Q: What is the target, and where does the binder sit?

A: The target is an Hpt domain-containing protein from Flavobacteriia, possibly just one domain of it. A nanobody sits against a mostly helical surface that mixes nonpolar, polar and charged side chains. The structures and outcomes described here are computed predictions, plausible but untested by experiment.

Q: Here are the sequences, each numbered sequentially rather than by an antibody scheme.

Target: MQSEGTYHNLETLRLTTEGDKDFEAILIQAFCEEAPGMVQGMKEAYESGNLQEMGRHAHSLKPNAQMFGIDSIRESILAVETLGKENRTTPELAGYIDEIVLVLTQVVKELE

Starting nanobody: QVQLQESGGGSVQAGGSLRLSCVASGSIFGIYLADWYRQAPGKQRELVAGITGDGLTRYGDFVKGRFTISRDNAKNTVYLQMDSLKPEDTAVYYCAAWVVDLDGDLAYYWGHGTQVTVSS

Predicted structure:
């Protein structure tokens, strides 16, 4: 059966776990426990103007997005990280953040 | 270019100890997760131990508390402390890891292996 959601797929995770369902569950649980806080922290840092902290949260999301096949937000994550490192804003930044929040919130629900 | 390099293997008497190291080198940000595997002649490769980025560990059933996996993120190194070694632990030990490069991209690597020989 399909192990794919609207915004994620588990192909990379399953190559890593090689059929070890207990290990797979540990990795999924760790992601679901950590991702909401990273997303909220990124959003709060953006809203308070702490762009470097915003970028740090985006940076921390990158390897997890790859492990869980969350490909649609790859460019948004990179943009938020880059703008954070450069300590600057653009008109598009809010849109990148909104997309990341929407998609990761949905992925956590898909995996729960 | 990322490489995993094991070290610390060798010959030891039963009951002895060895500490294996796996160093990730190259243009890397860090190790996302890592495992130790072993393979004895004529046997399938089997998991010895694994460790996640946040430090959660798992062990193969045969370990029975004799081995400990750990990591030092500042050195991009994963360790396997092997105590109370038995002749049946004789095998080539491999490090395998998902490594994050400087662009934040993941890739999967295997080391070359290090021989552990336990004599009675």
């Amino acid at each position: 059966m399909q192990s794919e959601g609207t915004y994620h797929n588990l192909e990379t995770l399953r190559l890593t776990t090689e059929g070890d369902k207990d290990f797979e569950a540990i990795l999924i649980q760790a992601f679901c426990e950590e991702a909401p806080g990273m997303v909220q922290g990124m959003k709060e840092a953006y809203e308070s103007g702490n762009l470097q902290e915003m970028g740090r949260h985006a940076h921390s999301l990158k390897p997890n997005a790859q492990m869980f096949g969350i490909d649609s937000i790859r460019e948004s994550i990179l943009a938020v990280e880059t703008l954070g490192k450069e300590n600057r804003t653009t008109p598009e930044l809010a849109g990148y953040i909104d997309e990341i929040v929407l998609v990761l919130t949905q992925v956590v629900k898909e995996l729960e | 270019q990322v490489q995993l390099q094991e070290s610390g293997g060798g010959s030891v008497q039963a009951g002895g100890s060895l500490r294996l190291s796996c160093v990730a080198s190259g243009s890397i940000f860090g190790i996302y997760l890592a495992d130790w595997y072993r393979q004895a002649p004529g046997k399938q490769r089997e998991l010895v131990a694994g460790i996640t980025g946040d430090g959660l560990t798992r062990y193969g059933d045969f370990v029975k508390g004799r081995f400990t996996i750990s990591r030092d993120n500042a050195k991009n190194t994963v360790y396997l402390q092997m105590d109370s070694l038995k002749p049946e632990d004789t095998a080539v030990y491999y490090c395998a890891a998902w490594v994050v490069d400087l662009d934040g991209d993941l890739a999967y690597y295997w080391g070359h292996g290090t021989q552990v020989t336990v004599s009675s």

What does the nanobody's Val99Ile do?

A: Val99, in CDR3, has no lasting contact with the target. Predicted affinity is essentially unchanged. Isoleucine makes no steady contact either, so its extra carbon probably has nothing to act on. The starting design remains the running best.

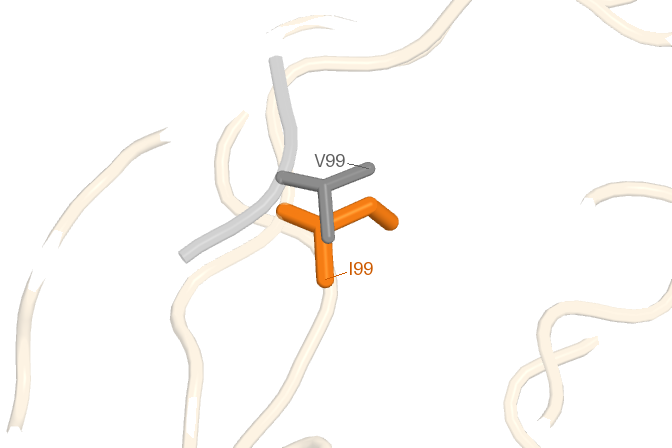
Val99Ile, with no target residue near enough to draw; close-ups show old side chains in gray, new ones in orange and target residues in blue. Here and below, any dashes link polar atoms that lie close in one sampled model; only those that persist from model to model count as bonds in the text.

Q: What about Asp35Leu, Trp98Gln and Gly104Leu together?

A: Asp35 in CDR1 grazes the target's Phe23. In CDR3, Trp98 lies against the target's Thr12, Thr16 and Met67 and hydrogen-bonds to Thr16, while Gly104 brushes Lys62, Pro63 and Gln66. This mutant's predicted affinity is far lower, and it is dropped. It has no reliable pose. Losing the broad tryptophan ring or crowding position 104 could be responsible, but the effects cannot be separated.

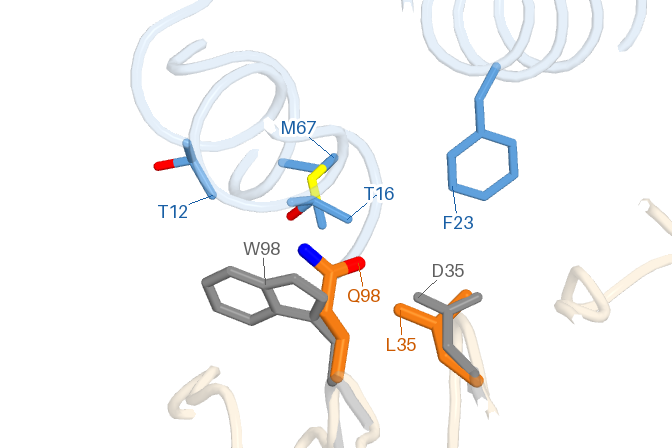
Trp98Gln and Asp35Leu overlaid on the earlier pose, with target Thr12, Thr16, Phe23 and Met67.

Q: And Tyr32Phe?

A: Tyr32, in CDR1, rests against the target's Pro63, Asn64 and Met67 and hydrogen-bonds to Asn64. The mutation leaves predicted affinity much lower, so tyrosine stays. No convincing placement emerges. Since only the hydroxyl is removed, its bond to Asn64 is probably an important anchor.

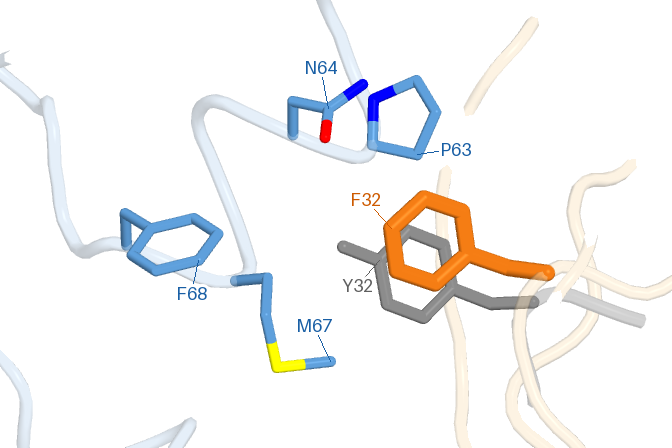
Tyr32Phe beside target Pro63, Asn64, Met67 and Phe68.

Q: How does Thr52Leu fare?

A: Thr52, in CDR2, lightly touches the target's Phe23 and Leu27. Predicted affinity is lower with leucine, and threonine is kept. The mutant's pose is uncertain. Nonpolar neighbours might seem to suit leucine, but there may be too little room for it.

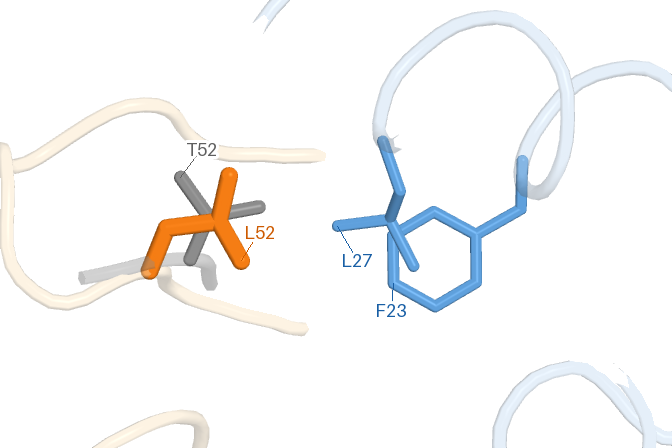
Thr52Leu beside target Phe23 and Leu27.

Q: What happens with Phe29Leu, Asp35Glu and Leu106Ile?

A: Phe29 in CDR1 leans on the target's His59, and Asp35 skims Phe23. Leu106 in CDR3 nestles against the target's Pro63, Gln66 and Met67, with a backbone hydrogen bond to Gln66. Together the mutations give far lower predicted affinity and are discarded. Each is chemically conservative, but with three changes and no dependable pose, the cause is unclear.

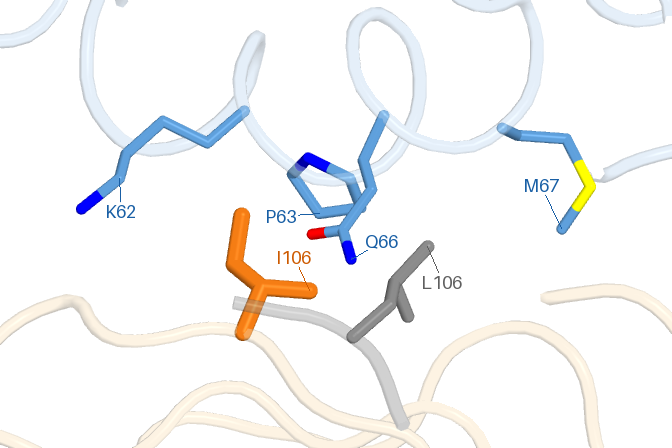
Leu106Ile with target Lys62, Pro63, Gln66 and Met67.

Q: What about Leu106Tyr alone?

A: It replaces that same leucine against the target's Pro63, Gln66 and Met67. Predicted affinity is much lower, so the running best stands. The mutant cannot be placed with confidence. A rigid ring may not fit where leucine does, or its hydroxyl may be unwelcome.

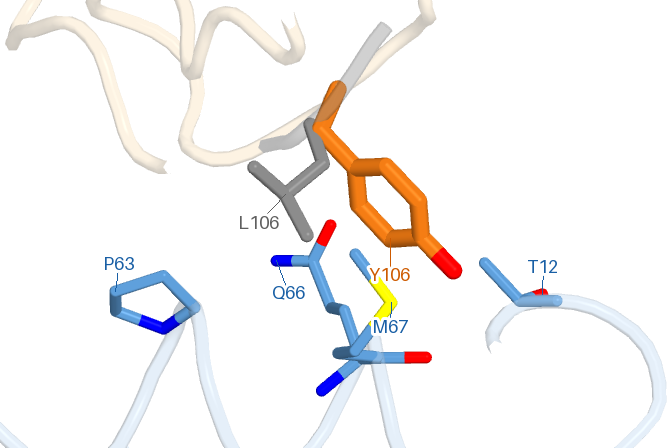
Leu106Tyr overlaid on the earlier pose, with target Thr12, Pro63, Gln66 and Met67.

Q: And Leu106Phe?

A: Here the leucine's contacts are entrusted to a ring without a hydroxyl. Again predicted affinity is far lower, and leucine stays. The pose is unresolved here too, which points to size or shape as the problem shared by both rings.

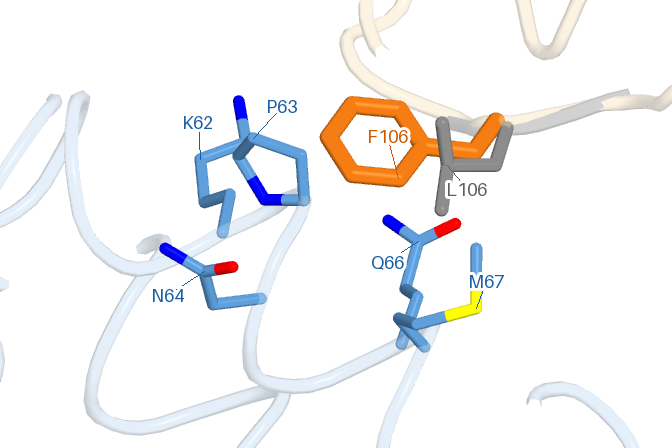
Leu106Phe overlaid on the earlier pose, with target Lys62, Pro63, Asn64, Gln66 and Met67.

Q: What does Phe29Gly do?

A: It removes the ring that leans on the target's His59. Predicted affinity is much higher, and this mutant becomes the running best. Gly29 has no steady target contact, so contacts do not explain the gain. Perhaps the bulky ring hindered the fit, or glycine lets CDR1 settle differently.

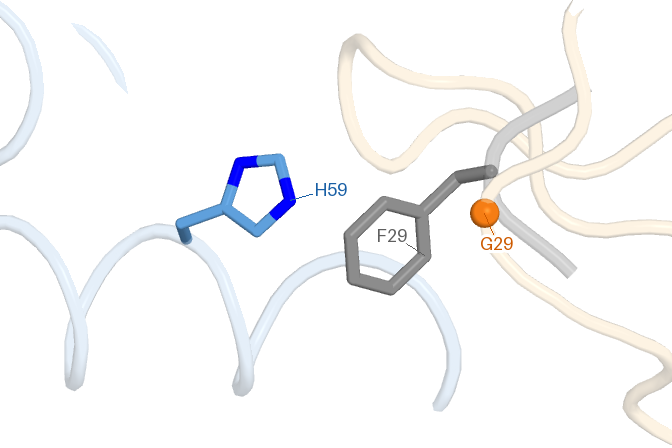
Phe29Gly beside target His59.

Q: How about Asp54Arg?

A: Asp54, in CDR2, lay near the target's like-charged Glu34 in the starting design, but has no steady contact in the running best. With arginine, predicted affinity is lower, and the mutant is set aside. Arg54 does lie against Glu34 and form a salt bridge, so the contacts leave the loss unexplained. An exposed charge pair may barely repay the cost of shedding water and fixing a long side chain.

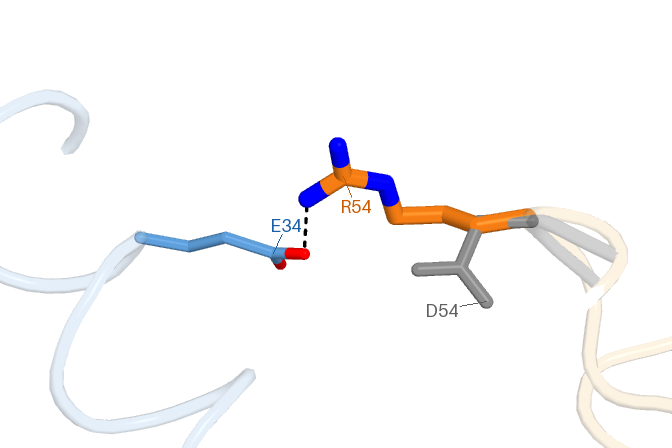
Asp54Arg with target Glu34.

Q: And Gly104Ala?

A: Gly104 now brushes the target's His59, Lys62, Pro63 and Gln66. Adding a methyl group gives lower predicted affinity, so glycine is retained. Ala104 presses against His59, Lys62 and Pro63, while a salt bridge between the nanobody's framework Arg45 and the target's Glu18 disappears. Even this small addition may nudge the binder out of position.

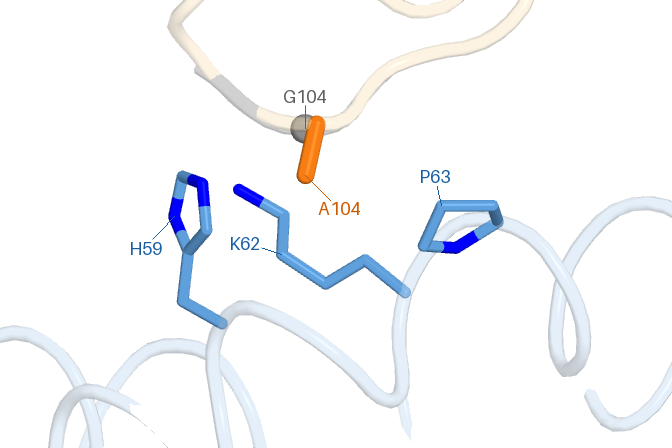
Gly104Ala with target His59, Lys62 and Pro63.

Q: What comes of Thr52Ser, Arg58Lys and Leu106Ile?

A: Thr52 and Arg58, both in CDR2, sit against the target's Phe23, and Arg58 forms a salt bridge with Asp20. Leu106 keeps its hold on Pro63, Gln66 and Met67. Predicted affinity is far lower for this mutant, which is not kept. No trustworthy pose results. Lysine lacks arginine's flat, multi-donor tip, and isoleucine branches closer to the backbone than leucine, but no single mutation can be blamed.

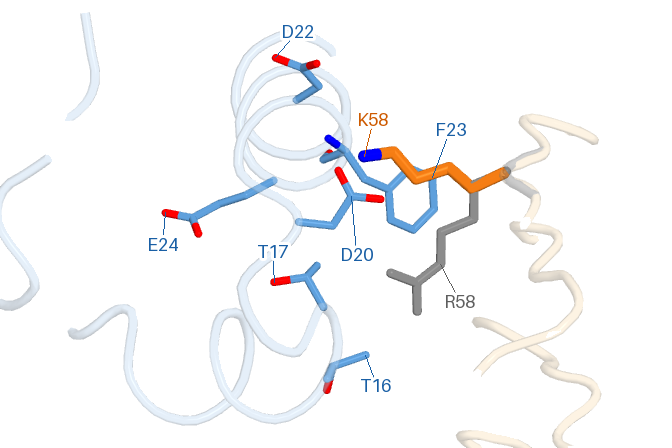
Arg58Lys overlaid on the earlier pose, with target Thr16, Thr17, Asp20, Asp22, Phe23 and Glu24.

Q: What does Trp98His do?

A: Trp98 covers the target's Thr12, Thr16 and Met67, hydrogen-bonding to Thr16. Lower predicted affinity follows, and tryptophan stays. His98 keeps the hydrogen bond and touches Thr16 and Met67, but misses Thr12. The nanobody's Arg45 also loses its bridge to the target's Glu18. The larger ring's reach probably matters beyond the hydrogen bond.

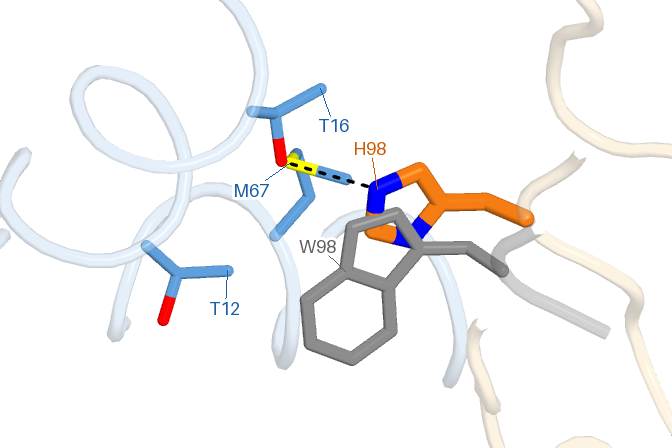
Trp98His with target Thr12, Thr16 and Met67.

Q: What about Gly29Glu, Asp54Arg and Leu102Ser together?

A: Gly29 and Asp54 have no steady contacts, and Leu102 in CDR3 only grazes the target's His59. Predicted affinity is higher, and all three mutations enter the running best. Glu29 lies against His59 and hydrogen-bonds to it, Arg54 again bridges to Glu34, and Ser102 still only grazes His59. Since Asp54Arg alone lowered predicted affinity, the gain may come from the new hydrogen bond, from replacing a little-used leucine, or from the combination.

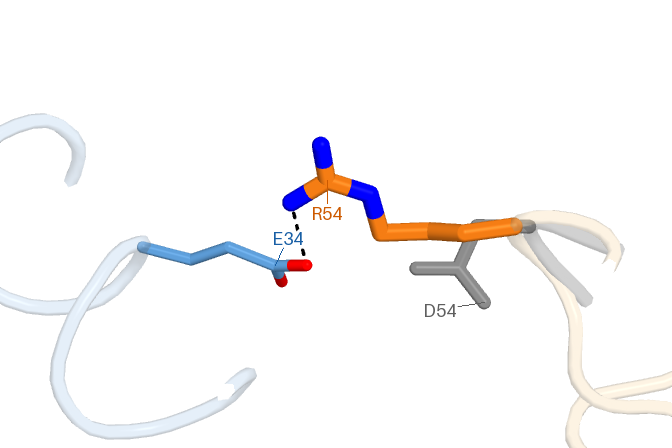
Asp54Arg, one of this mutant's three mutations, with target Glu34.

Q: And Leu56Asp?

A: Leu56, in CDR2, rests on the target's Ile26. The mutant has higher predicted affinity and takes over as the running best. Asp56 still touches Ile26, while the nanobody's Arg54 trades its packing against Glu34 for Ala30 and gains a salt bridge to Glu33, keeping the one to Glu34. Aspartate is an unlikely partner for isoleucine, so the benefit may be indirect, through repositioning the arginine.

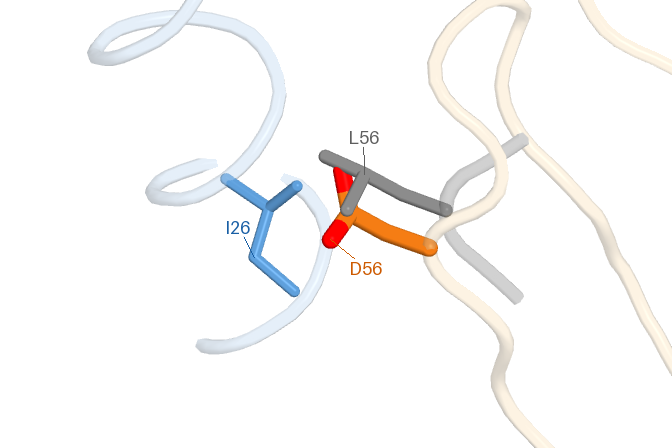
Leu56Asp with target Ile26.

Q: How does Gly104Arg fare?

A: Gly104 still skims the target's His59, Lys62, Pro63 and Gln66. Predicted affinity is much lower with arginine, so glycine remains. The mutant finds no reliable pose. As with alanine, space is the likely problem, perhaps worsened by a positive charge near Lys62.

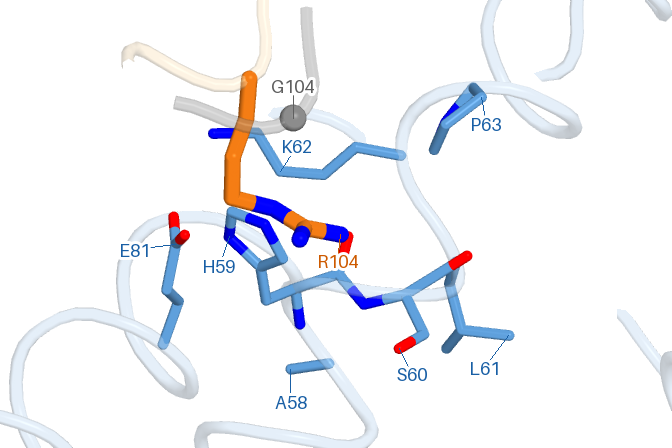
Gly104Arg overlaid on the earlier pose, with target Ala58, His59, Ser60, Leu61, Lys62, Pro63 and Glu81.

Q: What about Thr52Ile, Trp98His and Leu106Ser?

A: Thr52 now sits against the target's Phe23 and Leu27, Trp98 against Thr12, Thr16 and Met67, and Leu106 against Pro63, Gln66 and Met67. The combination has far lower predicted affinity and is discarded. Its placement is uncertain. Trp98His was already unfavorable alone, and serine would remove much of leucine's nonpolar surface, but each mutation's share is unknown.

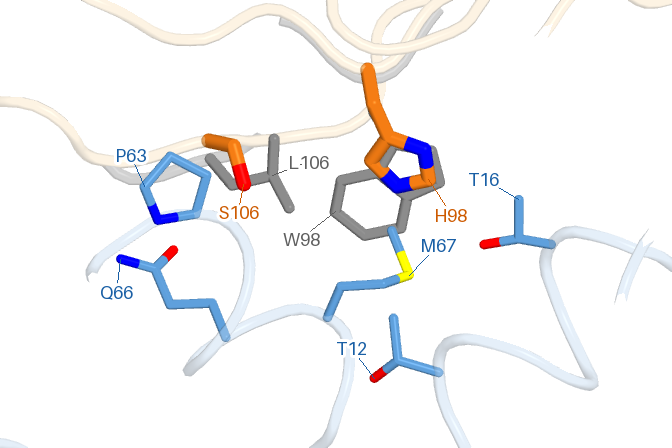
Trp98His and Leu106Ser overlaid on the earlier pose, with target Thr12, Thr16, Pro63, Gln66 and Met67.

Q: Which design is best overall?

A: The one carrying Phe29Glu, Asp54Arg, Leu56Asp and Leu102Ser. Its predicted affinity is far higher than the starting design's, and its interface is modelled with confidence.

Final nanobody: QVQLQESGGGSVQAGGSLRLSCVASGSIEGIYLADWYRQAPGKQRELVAGITGRGDTRYGDFVKGRFTISRDNAKNTVYLQMDSLKPEDTAVYYCAAWVVDSDGDLAYYWGHGTQVTVSS

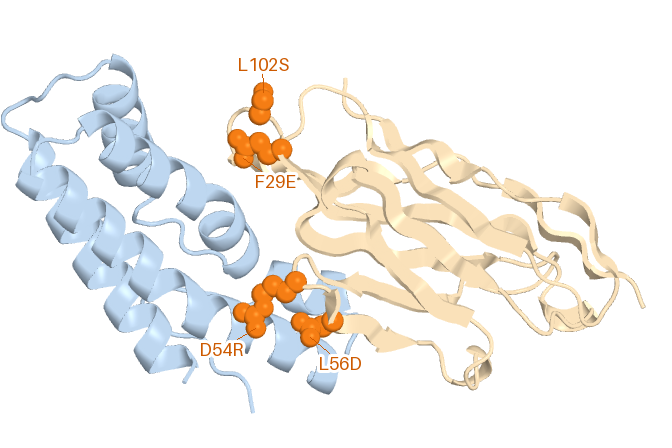
The whole final complex, with the target in pale blue, the binder in pale orange and side chains that differ from the start as orange spheres.

Q: What does this target want from a binder?

A: The predictions favor preserving the nanobody's Tyr32, Trp98 and Leu106 around the target's Met67. Position 32 seems to need a ring with a hydroxyl for Asn64, position 98 a broad ring reaching Thr12 and Thr16, and position 106 a leucine-shaped side chain against Pro63 and Gln66. They also favor glycine at 104 and a compact threonine at 52.

Toward the edges, the best design pairs its Arg58 and Arg45 with the target's Asp20 and Glu18, though neither arginine is varied alone. Arg54 meets the target's Glu33 and Glu34 when Asp56 accompanies it. Position 29, near the target's His59, does well as glycine, or as glutamate alongside Arg54 and Ser102.

The predictions argue against phenylalanine at 29 or 32, rings at 106, added bulk at 52 or 104, and a smaller side chain at 98. They also caution against assuming that an extra contact or salt bridge is a gain in itself.